Student: How does a small helix grip a surface of nonpolar side chains, glycines and exposed backbone, with charged loops alongside? That is the problem at this site on the chemotaxis protein CheX, from a Leptospiraceae bacterium.

The target sequence: MKSEYIQPFIKASQHALQHLCQIDIAAGSPALFETDRDFHDVSAIIGLAGEVTGAVALSFTTAGCLAASQAFTGIASSTVDDVAVDAIGELVNVIAGNAKEDLIQFKIYISLPNIVFGHHDLRFPRDTPAITVPMQSRQTEDFNLLVALKTPPQ

The starting minibinder: MKKYLANVRVYDDDGEEEFSFIIEVDDDADDDEVPHYIAAQAAALLVVVGPPSDVIVEIEYKEL

Predicted structure:
């Protein structure tokens, strides 16, 4: 996966958090996704189809999910409730939508957000390896951006 | 919004999974775009289910 295809998702994440949550986040070093990583309490997932296939996800600890929800909505949740679920769903939807628009050379269709909570694993096909980008801020809990893209040959 | 019942079959050398789900697609979407939105939803679900190494996706659907 070319780094130029990951950057629109990083940019969209920073832009969405800044505009929707008033949070400045920094991207850490991208790494290949490994199944037994931290931050798998709550995930917001959007599937991609068309000329690019794959998925984009935000993956949180429980505390990270609640912090992001509170920043987005102004409502404090003590559990992963409907407010928190809707908040992180909207965040990933804005991120995927904006990144899709920046990938102008490809016709891409995105799913609606899919939210998984309770301790879980995420898995990707061998032909579509995922990249983990740590997303870090002094204003909120850290979370991961996961990007798995399969583009057409040349 | 238009609603569709989709049935998706996913298989490789190791096995086969079958999923059904209801999907809502914007009224503005052309009919030939509907399979692409279904494929996007299937791609999201496969991340949680744990896809096989070589994934083949077959889609059937009807409007509700």
């Amino acid at each position: 996966m070319k780094s130029e295809y990951i950057q629109p998702f990083i940019k969209a994440s920073q832009h969405a958090l800044q505009h929707l949550c008033q949070i400045d986040i920094a991207a850490g070093s991208p790494a290949l996704f490994e199944t037994d990583r931290d931050f798998h309490d709550v995930s917001a997932i959007i599937g991609l189809a068309g000329e690019v296939t794959g998925a984009v996800a935000l993956s949180f600890t429980t505390a990270g999910c609640l912090a992001a929800s509170q920043a987005f909505t102004g409502i404090a949740s003590s559990t992963v409730d409907d407010v928190a679920v809707d908040a992180i769903g909207e965040l990933v939807n804005v991120i995927a939508g904006n990144a899709k628009e920046d990938l102008i050379q490809f016709k891409i269709y995105i799913s609606l957000p899919n939210i998984v909570f309770g301790h879980h694993d995420l898995r990707f096909p061998r032909d579509t390896p995922a990249i983990t980008v740590p997303m870090q801020s002094r204003q909120t809990e850290d979370f991961n951006l996961l990007v798995a893209l399969k583009t057409p040959p040349q | 919004m238009k609603k569709y019942l989709a049935n998706v079959r996913v298989y490789d050398d190791d096995g086969e999974e079958e999923f059904s789900f209801i999907i809502e697609v914007d009224d503005d979407a052309d009919d030939d775009e509907v399979p692409h939105y279904i494929a996007a939803q299937a791609a999201a679900l496969l991340v949680v289910v744990g896809p096989p190494s070589d994934v083949i996706v077959e889609i059937e659907y009807k409007e509700l």

Tutor: All the structures and binding outcomes here are computed, not measured. At the start, the binder's helix lays E33, H36 and Y37 against target Y109. Binder A40 meets target L48, I110 and S111, while binder V47 rests on target L122 and F124 and makes a backbone-to-backbone hydrogen bond with R123.

Student: Do the swaps A43M, V48A and E60T give the binder better affinity?

Tutor: Yes, predicted affinity improves, making this mutant the current lead. A43 only grazed the target, whereas M43 packs against its G47, G54 and P125. Glycines leave room for a flexible nonpolar chain, which may explain the gain, though the swaps are not separated. Binder position 48 stays in light contact, and 60 has no steady partner.

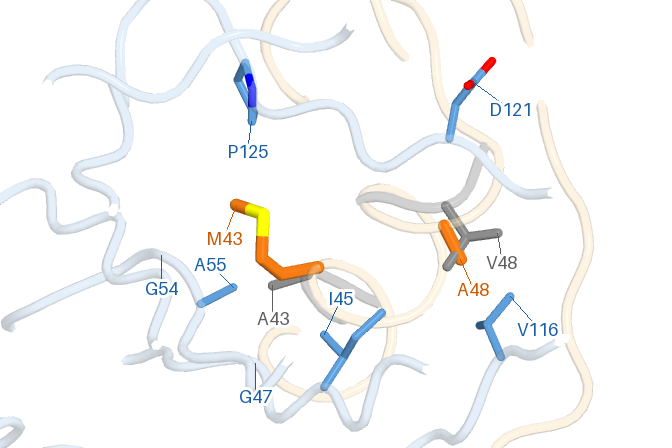
A43M and V48A near target G47, G54, P125 and V116, with old side chains gray, new ones orange and target residues blue. Here and below, any dashes link polar atoms that lie close in one sampled model; the text follows the consensus of the predictions, so the two can differ.

Student: Would it bind better or worse after A40M, V47Q and P52F?

Tutor: Far worse, the prediction says, with no reliable pose. A40 and V47 sat against largely nonpolar patches, and P52 against target R123. Methionine may crowd the first patch, and glutamine's amide may lack partners in the second.

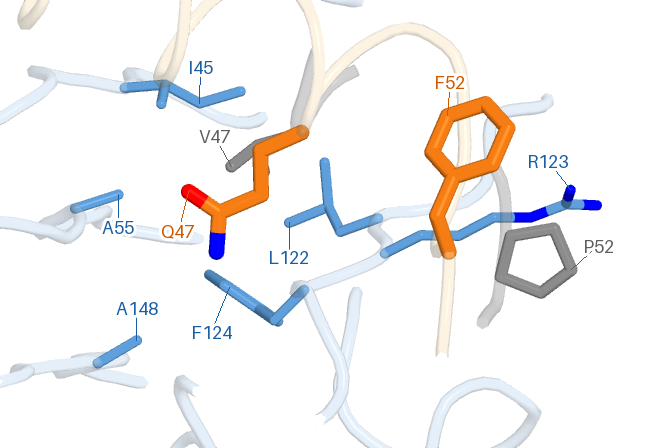
V47Q and P52F overlaid on the earlier pose, near target I45, L122, R123 and F124.

Student: What happens to affinity with M1H and V47R?

Tutor: Predicted affinity falls steeply, and again no convincing complex emerges. M1 touched target L112, and V47 nestled among target I45, L122 and F124. Burying arginine's charge there would probably be costly.

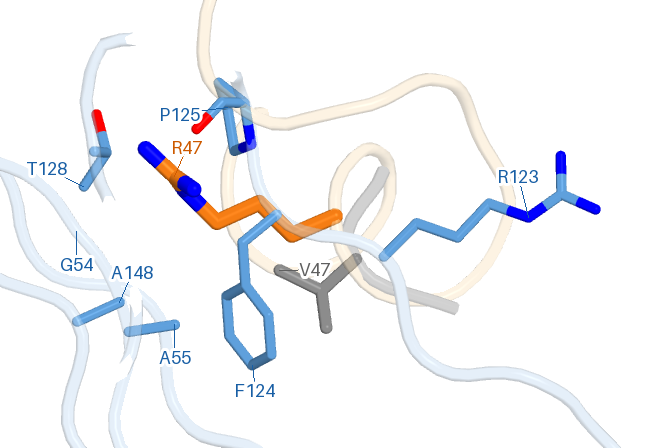
V47R overlaid on the earlier pose, near target A55, R123 and F124.

Student: Is it a worse binder after E33R, A48G and V55H?

Tutor: Yes, it is expected to bind much worse. R33 still touches target Y109 but brings a positive charge near target K107. Positions 48 and 55 remain marginal contacts, yet V47 loses its backbone bond to the target. Repulsion and a helix loosened by glycine are both plausible causes.

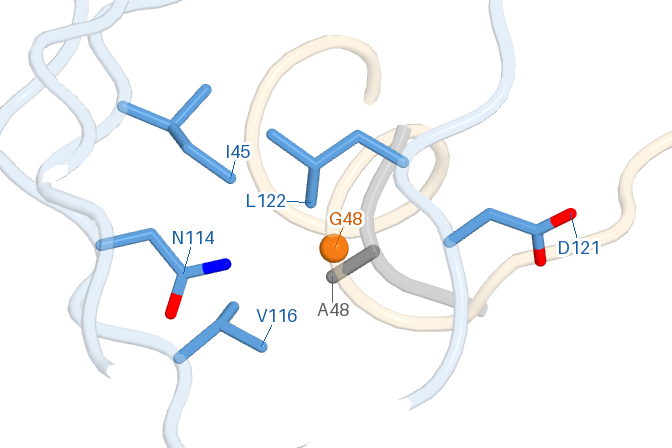
A48G near target I45, N114, V116 and L122.

Student: Is it true that E33D, A39D and Q41N leave binding unaffected?

Tutor: No, predicted binding rises, and this becomes the current lead. The shorter D33 adds a hydrogen bond to target Y109. N41 keeps glutamine's contact with target S111 and its bond to the L112 backbone, but gives up the bond to N114. D39, like alanine, just brushes target A49. Binder G50 and S53 also gain hydrogen bonds to target R123 and F124, so the benefit may be spread out.

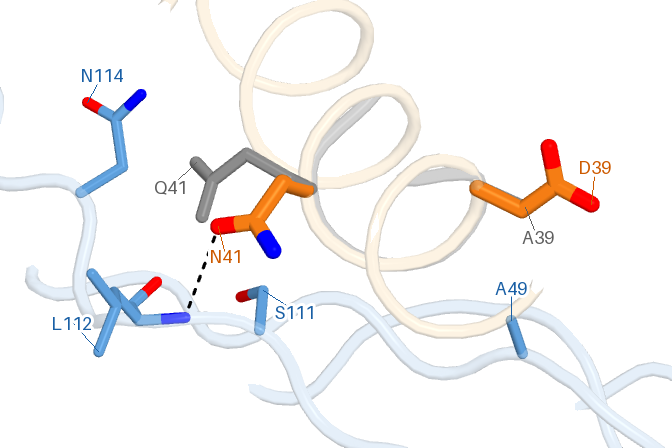
Q41N and A39D near target A49, S111, L112 and N114.

Student: What's the likely effect of A40V and P51L?

Tutor: Likely a large loss in binding, with no dependable pose predicted. A40's methyl fitted against target L48, I110 and S111, where branched valine may be too wide. P51 scarcely touched the target, but might have shaped the binder's loop.

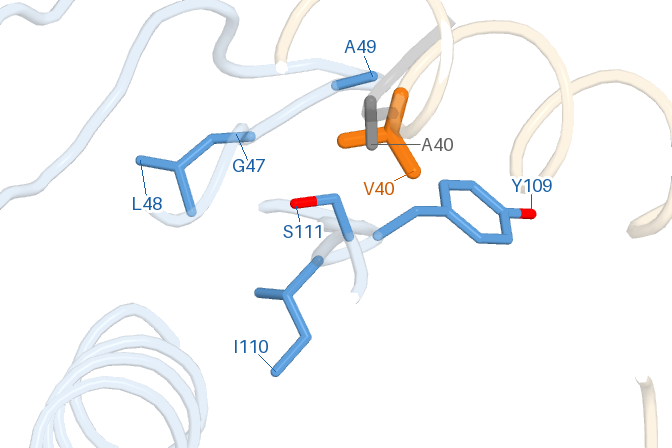
A40V near target L48, I110 and S111.

Student: Do M43H, L45N and V47W give better affinity than the current lead has?

Tutor: No, computed affinity is far poorer. N45 gains a hydrogen bond to target N114, but H43 loses methionine's close packing. W47 meets target I45 and A55, abandoning L122, F124 and the R123 backbone bond. The whole binder shifts, perhaps to accommodate the large ring.

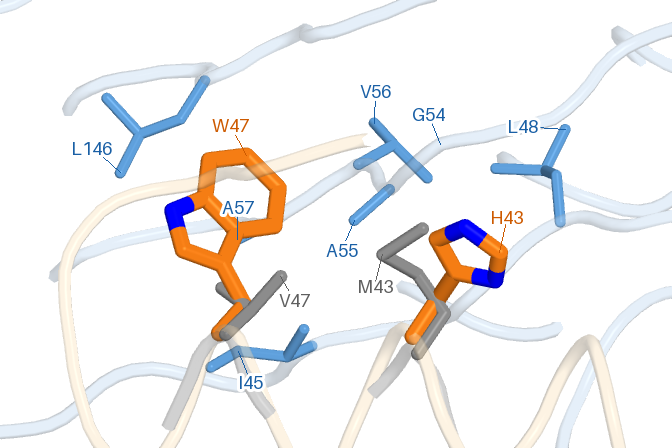
V47W and M43H near target I45, L48, G54 and A55.

Student: Better or worse after H36W, A40I and M43E?

Tutor: Much worse, apparently, as the prediction finds no trustworthy pose. H36 lay against target Y109, and tryptophan is bulkier. Isoleucine may overfill A40's niche, while glutamate puts charge where methionine covered target glycines. Any of these could be responsible.

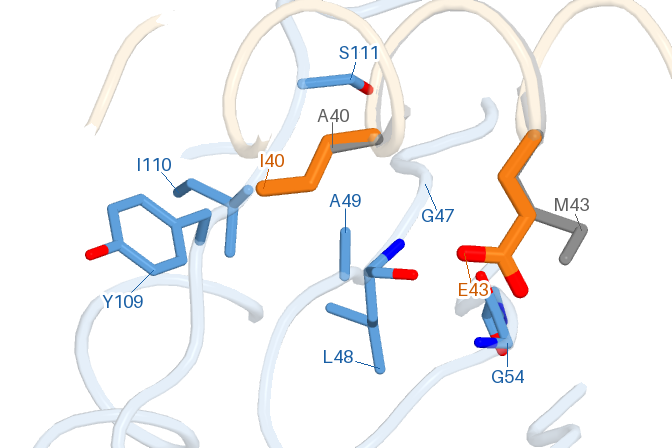
A40I and M43E overlaid on the earlier pose, near target G47, L48, G54 and I110.

Student: What do S20E and S53D do to affinity?

Tutor: Predicted affinity rises, so both carry forward in the current lead. D53 keeps serine's contact with target R126 but loses its bond to the F124 backbone. Position 20 has no steady target contact either way. An acid near arginine could help, but no salt bridge appears, so the contacts leave the gain unexplained.

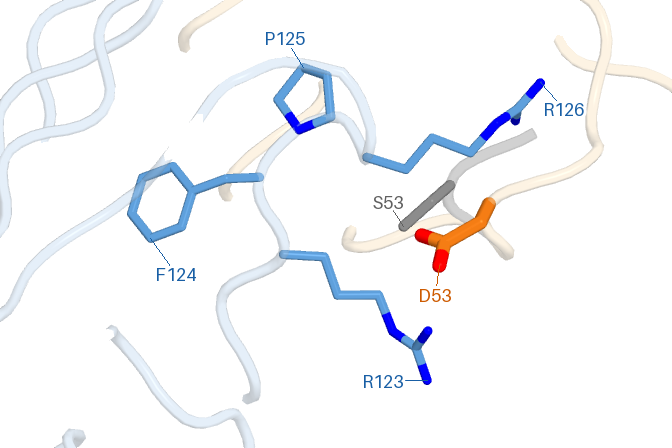
S53D near target F124, P125 and R126.

Student: Does it bind worse with Y37Q and G50P?

Tutor: Yes, far worse in the model. Q37 only skims target Y109, where tyrosine packed against it. P50 touches target R123 but loses glycine's backbone hydrogen bond to it. Proline has no amide hydrogen and restricts the backbone, so it may suit this loop poorly.

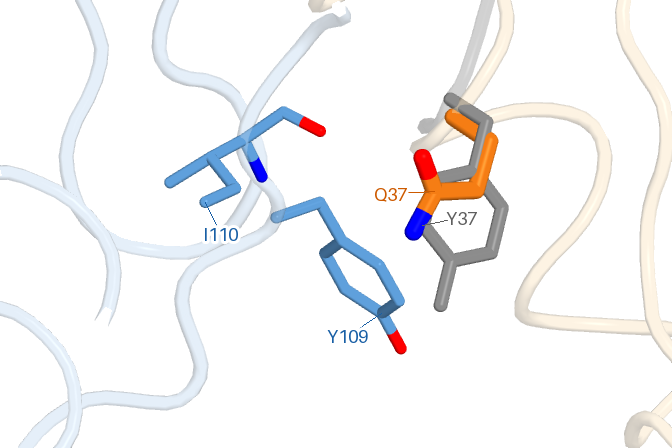
Y37Q near target Y109 and I110.

Student: Would Y37L, A44G and L46D leave binding untouched?

Tutor: No, predicted binding drops sharply. L37 still packs on target Y109, and positions 44 and 46 make only glancing contact before and after, although V47 loses target L122. The contacts explain little. Glycine and aspartate may weaken the helix.

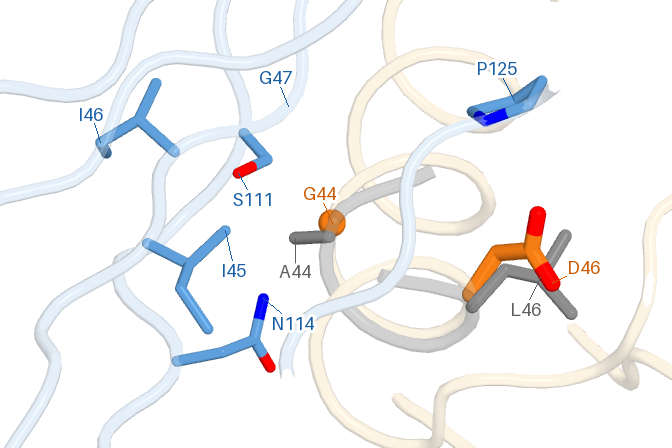
A44G and L46D near target I45, G47, N114 and P125.

Student: What should I expect from D33E, M43R and A44Q?

Tutor: A large predicted loss. E33 lacks aspartate's hydrogen bond to target Y109, and R43 trades target G47, G54 and P125 for T53. Q44 packs more closely than alanine and bonds to target N114, but those additions apparently cannot compensate.

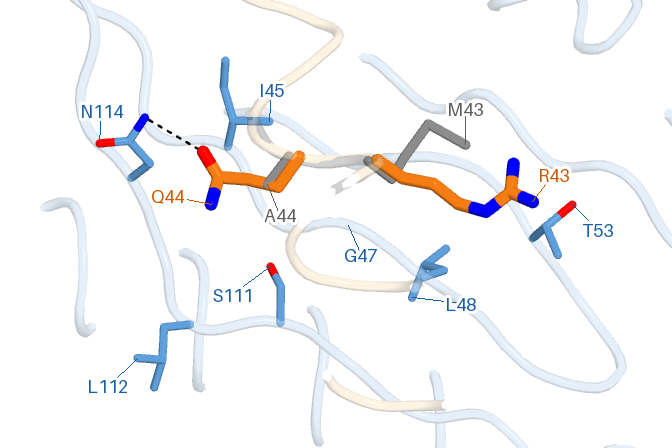
A44Q and M43R near target I45, G47, T53 and N114.

Student: Does affinity improve with A44V, A48I and P51T?

Tutor: No, modelled affinity is poorer. V44 now packs on target I45, I46 and N114, and I48 on I45 and V116, while position 51 stays peripheral. However, binder V47 loses target I45, so the added bulk may displace an existing contact.

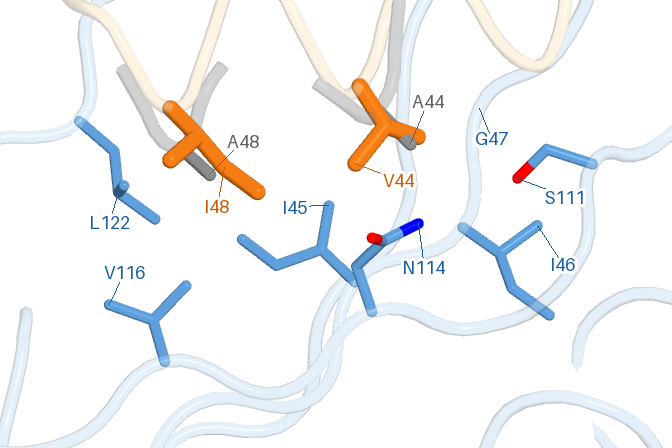
A44V and A48I near target I45, I46, N114 and V116.

Student: Would the binder bind better or worse after L46Q and V47F?

Tutor: Far worse, by prediction. Position 46 remains on the fringe. F47 reaches target G54, A55 and R123 through P125, but loses I45, L122 and the backbone bond. Binder M43 also loses target P125. Being nonpolar seems insufficient at 47 without the right shape.

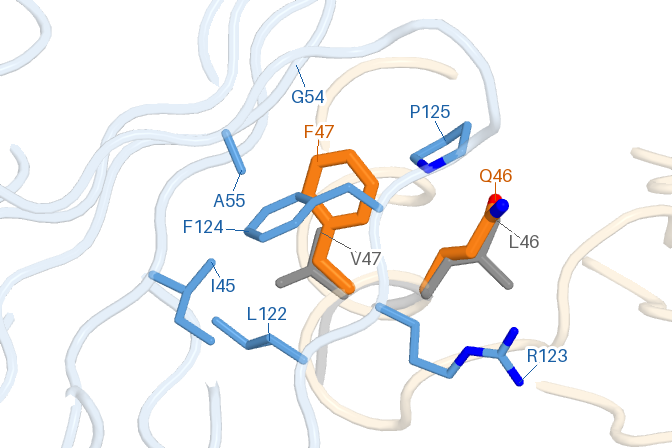
V47F and L46Q near target G54, A55, R123 and F124.

Student: What happens with N41I and V47P?

Tutor: Computed affinity falls heavily, and no credible pose remains. Isoleucine cannot reproduce N41's side-chain hydrogen bond to the target L112 backbone. Proline may distort the helix just where V47 pairs with target R123.

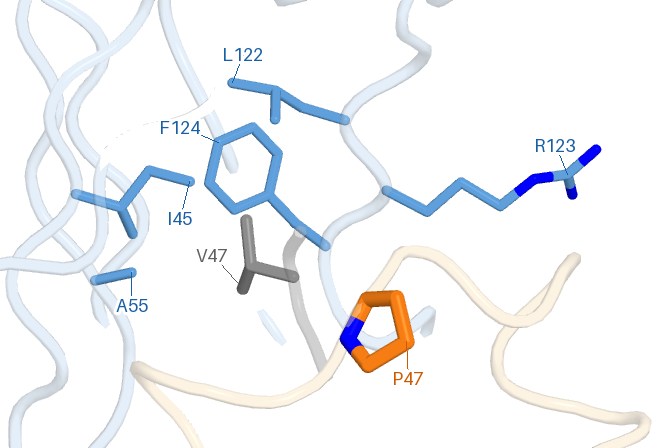
V47P overlaid on the earlier pose, near target L122, R123 and F124.

Student: Is it a worse binder after H36N, D39K and A48V?

Tutor: Yes, it is predicted to bind worse. N36 still contacts target Y109, and K39 still only brushes A49. V48 packs on target V116 more closely than alanine did, but binder V47 loses target L122. Bulk at 48 may again disturb its neighbour, though the other swaps could contribute.

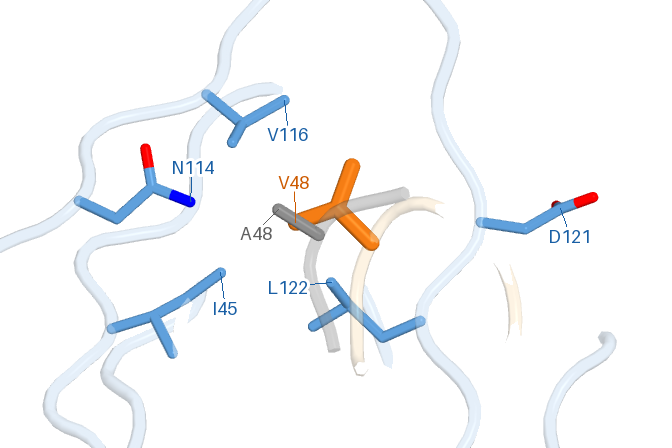
A48V near target I45, V116 and L122.

Student: Which design is best overall, and what does this target want?

Tutor: The best carries S20E, E33D, A39D, Q41N, A43M, V48A, S53D and E60T. It has a confidently modelled interface and is predicted to bind far better than the start.

Its sequence: MKKYLANVRVYDDDGEEEFEFIIEVDDDADDDDVPHYIDANAMALLVAVGPPDDVIVEITYKEL

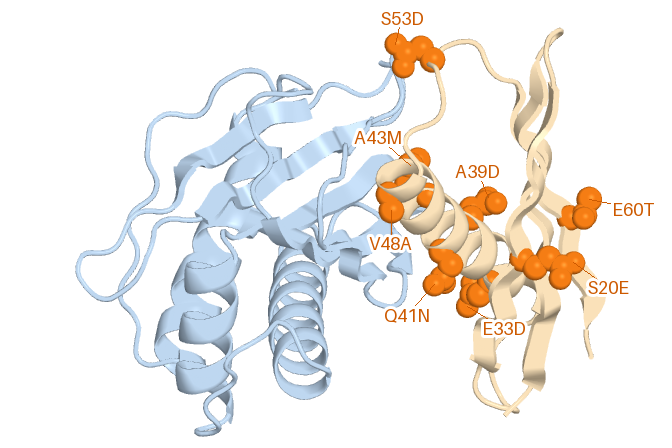
The final complex, with the target pale blue, the binder pale orange and side chains that differ from the start as orange spheres.

Tutor: The predictions favor a closely fitted nonpolar centre on the binder: small A40 against target L48, I110 and S111, flexible M43 over target G47, G54 and P125, and compact V47 against target I45, L122 and F124, with its backbone bonded to R123.

Around that centre, they favor binder D33, H36 and Y37 at target Y109, a polar N41 bonding to the target L112 backbone, G50 bonding to target R123, and D53 beside target R126. Alanine appears to suit binder positions 44 and 48.

They disfavor extra bulk at binder 40, charge at 43, every replacement tried at 47, a positive charge near target K107, and new glycines or prolines in the helix. Since the swaps came in groups, these preferences are inferences rather than isolated effects.